Scientist: A glutamate on one strand of our target, a DUF5605 domain-containing protein, presents its negative charge to an antibody Fv.

The target sequence is: MPDGRIDPLPSDWDAPWGGSGGVQLVYFGFNRPRFRTIVRDPADEWIVDVVDTWGMTVTRVPGVFSGSFRVELPARQFMAIRLTKVLS

The starting Fv is: VH: EVQLVESGGGVVQPGGSLRLSCAASGFTFSDHHMHWVRQAPGKGLEWVSVILGRSGLTYYADSVKGRFSISRDDSKNSLYLQMNSLRTEDTALYYCAKATKYKDSSGSVNIYVMDVWGQGTTVTVSS VL: QSVLTQPPSASGTPGQRVTISCSGSSSNIAKYPVNWYQQLPGTAPKLLIYSNNKRPSGVPDRFSGSKSGTSASLAISGLQSEDEADYYCAADSEPFVTVFGGGTKLTVL

Numbering runs sequentially along each chain rather than by an antibody scheme. How do the two proteins meet?

Colleague: All the structures and outcomes here are computed predictions, untested by experiment. That glutamate is target E45, which forms a salt bridge with VH K101 and hydrogen bonds with VH N110 and Y112, all in CDR-H3. The same CDR follows the target loop from P62 to S66 and reaches F69. CDR-H2 lies against target V86 and L87, while VL contacts target I47, R60, P62, V64 and V86. This design is our incumbent, and each step is built on the incumbent and compared with it.

Scientist: What does VH Y112A do?

Colleague: It is predicted to bind far worse, so the incumbent stays. Alanine removes both the ring and the hydroxyl that hydrogen bonds to target E45. The variant cannot be placed reliably on the target, which suggests that the tyrosine helps anchor CDR-H3.

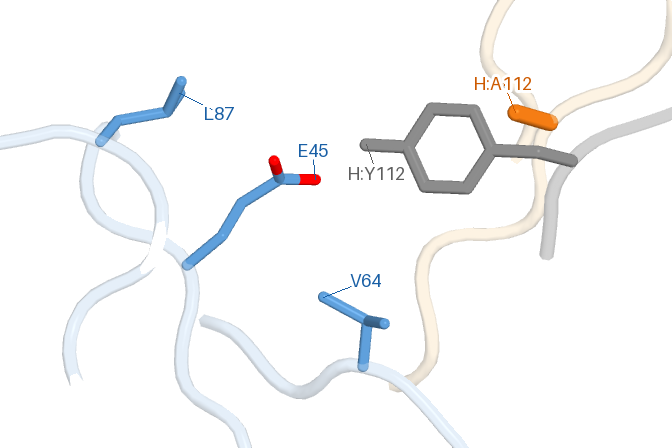
VH Y112A beside target E45, V64 and L87, with the old side chain in gray, the new one in orange and target residues in blue. The close-ups each come from a single predicted structure, whose polar contacts are dashed; the text follows the consensus of the predictions, so the two can differ.

Scientist: And next door, VH I111W?

Colleague: That mutation is predicted to strengthen binding, and it gives us a new incumbent. The isoleucine has no consistent contact with the target, whereas tryptophan rests against target P62 and G63. Proline and glycine offer a shallow surface that a broad, flat ring is probably well suited to cover.

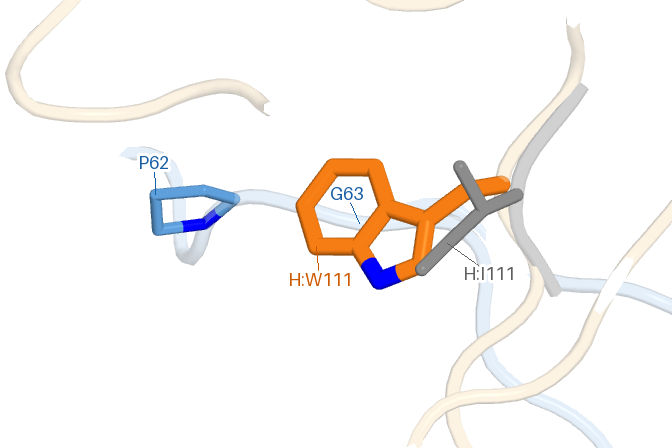
VH I111W with target P62 and G63.

Scientist: What happens with VH K101E?

Colleague: Predicted binding is much weaker, and we keep the lysine. Its salt bridge to target E45 gives way to two negative charges close together, which presumably repel. A hydrogen bond that the incumbent makes from VH R54 to the backbone of target S88 also disappears.

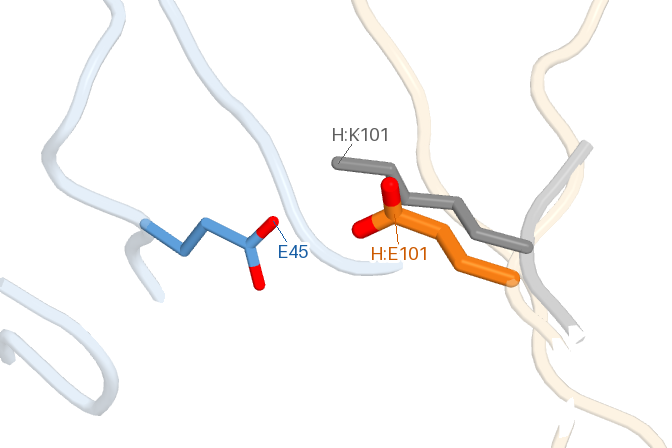
VH K101E with target E45.

Scientist: How about VH S108M, also in CDR-H3?

Colleague: This variant is predicted to bind worse and is set aside. The serine sits against target F69 while its backbone hydrogen bonds to the backbone of target S66. Methionine keeps the F69 contact but loses that bond, perhaps because the longer side chain shifts the loop.

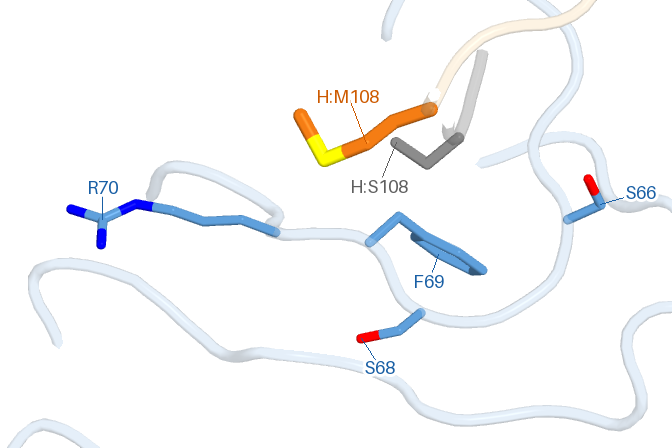
VH S108M near target S66, S68, F69 and R70.

Scientist: Over in CDR-H2, what comes of VH G53R?

Colleague: It is predicted to bind better and becomes the incumbent. Glycine only grazes target L87. Arginine lies against that leucine and forms a salt bridge with target E45, a natural pairing for a long hydrocarbon stem with a positive tip. In this design, those gains seem to outweigh losing the hydrogen bond from VH R54 to the target S88 backbone.

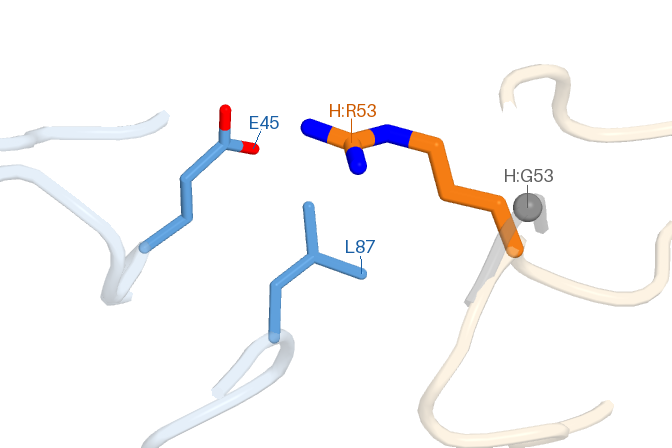
VH G53R with target E45 and L87.

Scientist: What about VH Y112L?

Colleague: Leucine is predicted to weaken binding greatly, so tyrosine stays. As with alanine, no dependable bound arrangement emerges. Aliphatic bulk is apparently no substitute for the tyrosine and its hydrogen bond to target E45, although neither mutation separates the role of the hydroxyl from that of the ring.

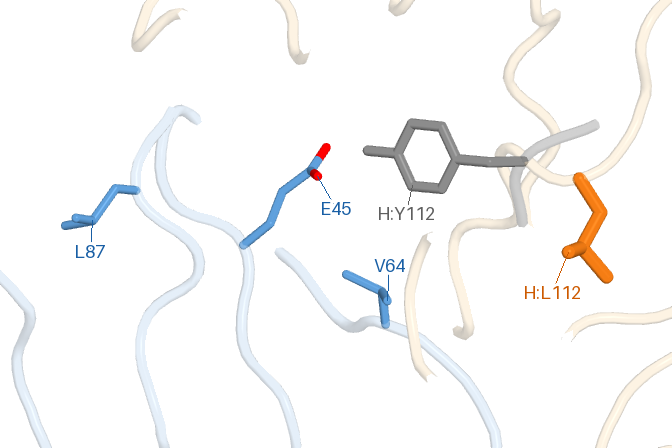
VH Y112L beside target E45, V64 and L87.

Scientist: How does VH V109L + VL P95E fare?

Colleague: The pair is predicted to bind far better, and both mutations join the incumbent. VH L109 touches target G63 and F65, just as the valine does. In CDR-L3, the proline contacts only target I47. Glutamate keeps that contact, extends along target R60, G63 and V64, forms a salt bridge with R60 and hydrogen bonds to the G63 backbone. Those new interactions make VL P95E the likelier source of the gain, but this step cannot divide the credit.

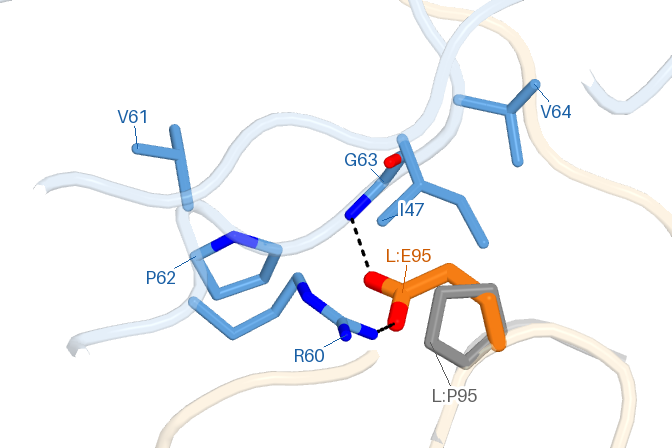
VL P95E with target I47 and the stretch from R60 to V64.

Scientist: And VH S108D + VH Y112R?

Colleague: Together they are predicted to weaken binding sharply, and neither is kept. The modelled complex is too uncertain to say what replaces the serine's contacts with target S66 and F69, or the tyrosine's bond to target E45. Arginine could in principle pair with that glutamate, but nothing here shows it doing so. Losing the tyrosine may be explanation enough, though the aspartate could contribute.

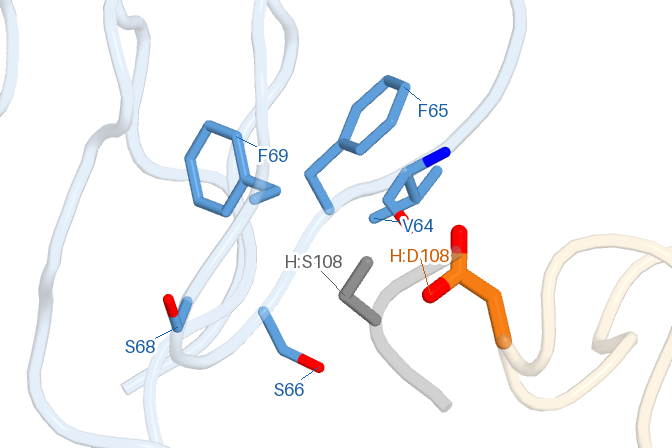
VH S108D, with the variant superimposed on the earlier design's pose, near target V64, F65, S66, S68 and F69.

Scientist: What does VH S108E do by itself?

Colleague: It is predicted to bind worse, so serine remains. Glutamate preserves both the backbone hydrogen bond to target S66 and the contact with target F69, so the contacts do not explain the loss. Like methionine, it may simply be too long for this position.

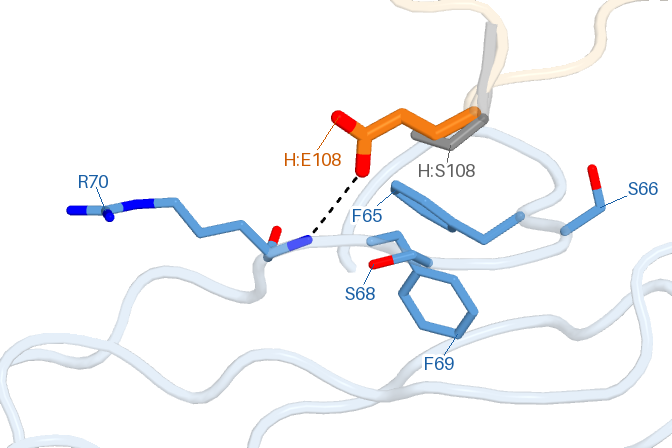
VH S108E near target F65, S66, S68, F69 and R70.

Scientist: What is the effect of VL E95I?

Colleague: Binding is predicted to weaken, and the incumbent holds. Isoleucine still touches target I47, R60 and G63, but it gives up the V64 contact, the salt bridge to R60 and the hydrogen bond to the G63 backbone. Since VH L109 is unchanged, this points to a contribution from the glutamate itself, probably through its carboxylate.

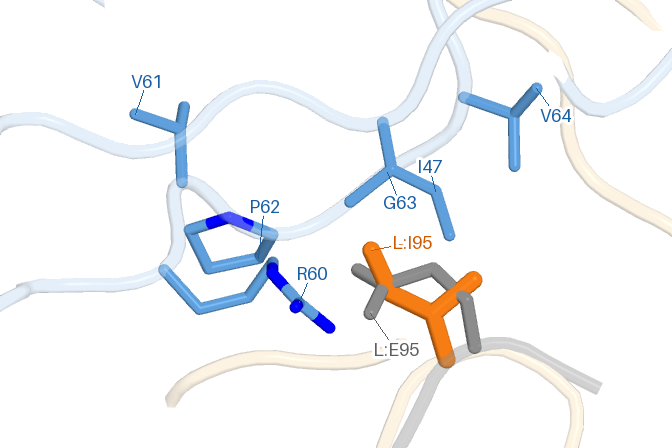
VL E95I with target I47 and residues R60 to V64.

Scientist: How about VH L52S in CDR-H2?

Colleague: That variant is predicted to bind much worse and is dropped. The leucine only brushes target V86, yet with serine the Fv has no reliable placement. So slight a contact does not account for the result. The leucine may instead support the shape of the antibody's own loops.

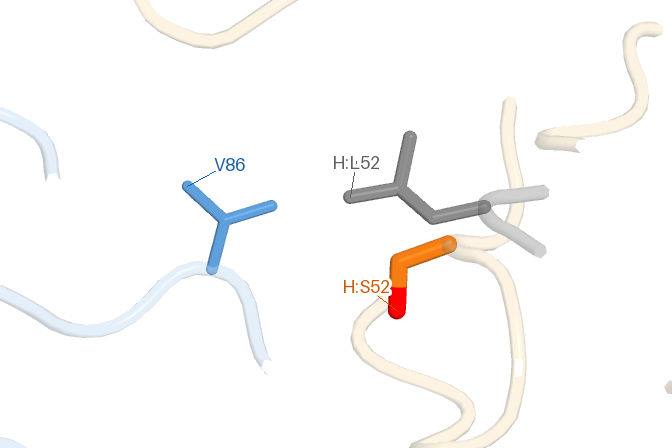
VH L52S with target V86.

Scientist: What happens with VH S108G?

Colleague: Predicted binding is about the same, so the incumbent keeps its serine. Glycine retains the backbone hydrogen bond to target S66 and loses the contact with target F69, while VL F96 picks up a contact with target I47. Methionine and glutamate both touch F69 and still fare worse, so I infer that small size matters more here than that contact.

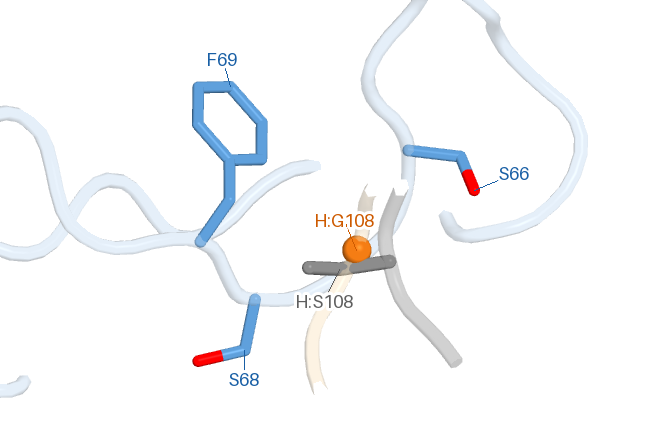
VH S108G near target S66, S68 and F69.

Scientist: And VL E95L?

Colleague: It is predicted to bind far worse, and glutamate stays. Leucine lies against target I47, G63 and V64, but loses R60 altogether, along with the hydrogen bond to G63. Elsewhere, VH L57 and VL F96 both leave target V86, although VH Y112 gains a contact with target V64. Both hydrophobic replacements lack the glutamate's polar interactions, and this wider rearrangement may be why leucine costs more than isoleucine.

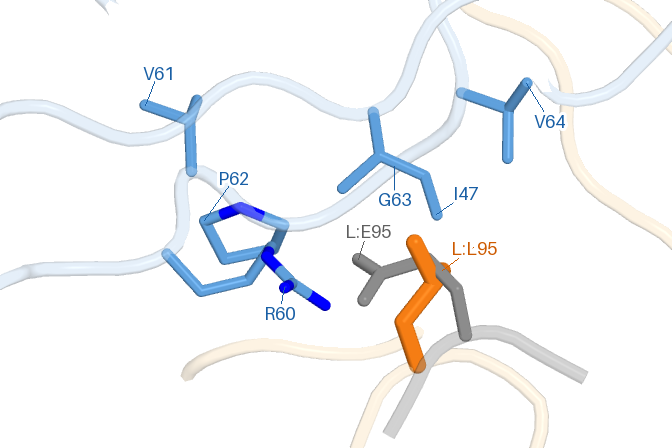
VL E95L with target I47 and residues R60 to V64.

Scientist: What about the reversion VH R53G?

Colleague: It leaves predicted binding essentially unchanged, and arginine stays in the incumbent. The salt bridge to target E45 goes, and the contact with target L87 dwindles to a graze. The contacts do not explain why arginine helps earlier yet is dispensable now. Possibly the interface depends on it less once VH L109 and VL E95 are present.

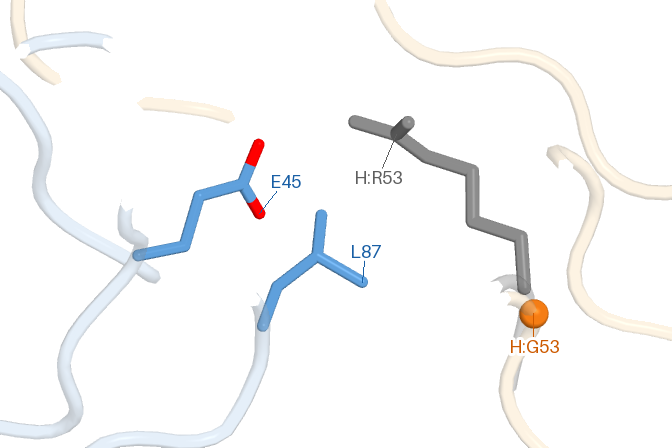
VH R53G with target E45 and L87.

Scientist: And its neighbour, VH R54L?

Colleague: The variant is predicted to bind about as well as the incumbent, which stays. In the current design, the arginine again hydrogen bonds to the backbone of target S88, whereas leucine hardly reaches that residue. This bond at the very end of the target chain seems to add little.

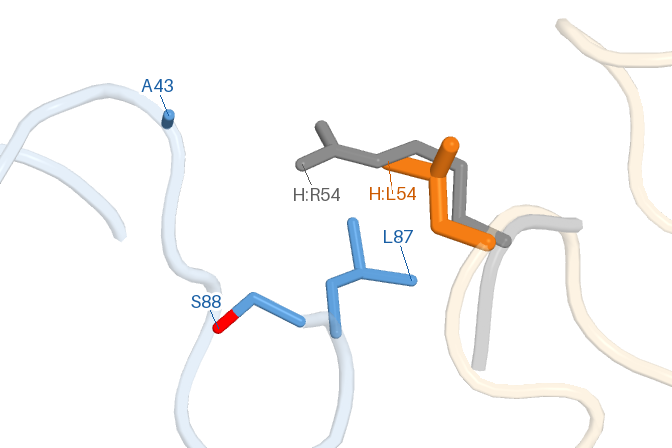
VH R54L near target A43, L87 and S88.

Scientist: Which design comes out best overall?

Colleague: The one carrying VH G53R + VH V109L + VH I111W + VL P95E, which is predicted to bind far better than the starting Fv.

Its sequence is: VH: EVQLVESGGGVVQPGGSLRLSCAASGFTFSDHHMHWVRQAPGKGLEWVSVILRRSGLTYYADSVKGRFSISRDDSKNSLYLQMNSLRTEDTALYYCAKATKYKDSSGSLNWYVMDVWGQGTTVTVSS VL: QSVLTQPPSASGTPGQRVTISCSGSSSNIAKYPVNWYQQLPGTAPKLLIYSNNKRPSGVPDRFSGSKSGTSASLAISGLQSEDEADYYCAADSEEFVTVFGGGTKLTVL

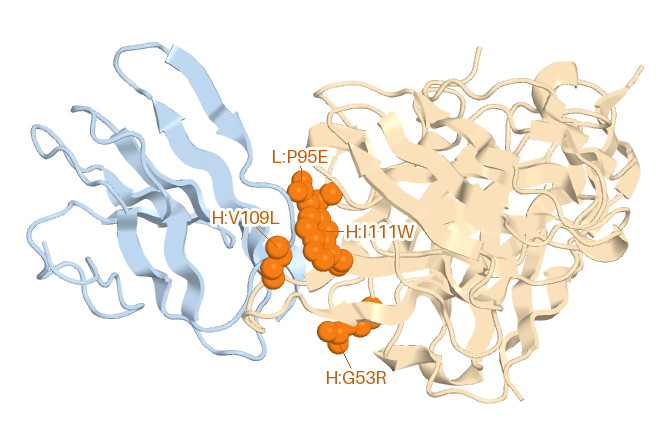
The whole final complex, with the target in pale blue, the binder in pale orange and the side chains that differ from the start as orange spheres.

Scientist: So what does this target want from a binder?

Colleague: The predictions favor matched partners for its charged residues: lysine at VH 101 and tyrosine at VH 112 for target E45, and glutamate at VL 95 for target R60 and the G63 backbone. Along the target loop, they favor tryptophan at VH 111 over P62 and G63, and a small residue, serine or glycine, at VH 108, where the backbone pairs with target S66. Leucine at VH 109 fits against target G63 and F65, though its own contribution is unresolved. Leucine at VH 52 is worth keeping despite its slight contact. There is more freedom at VH 54 and at VH 53, where the benefit of arginine depends on the rest of the design.

They argue against a negative charge at VH 101, long side chains at VH 108, serine at VH 52, and aliphatic replacements for VH Y112 or VL E95, which cannot make the polar interactions those residues provide.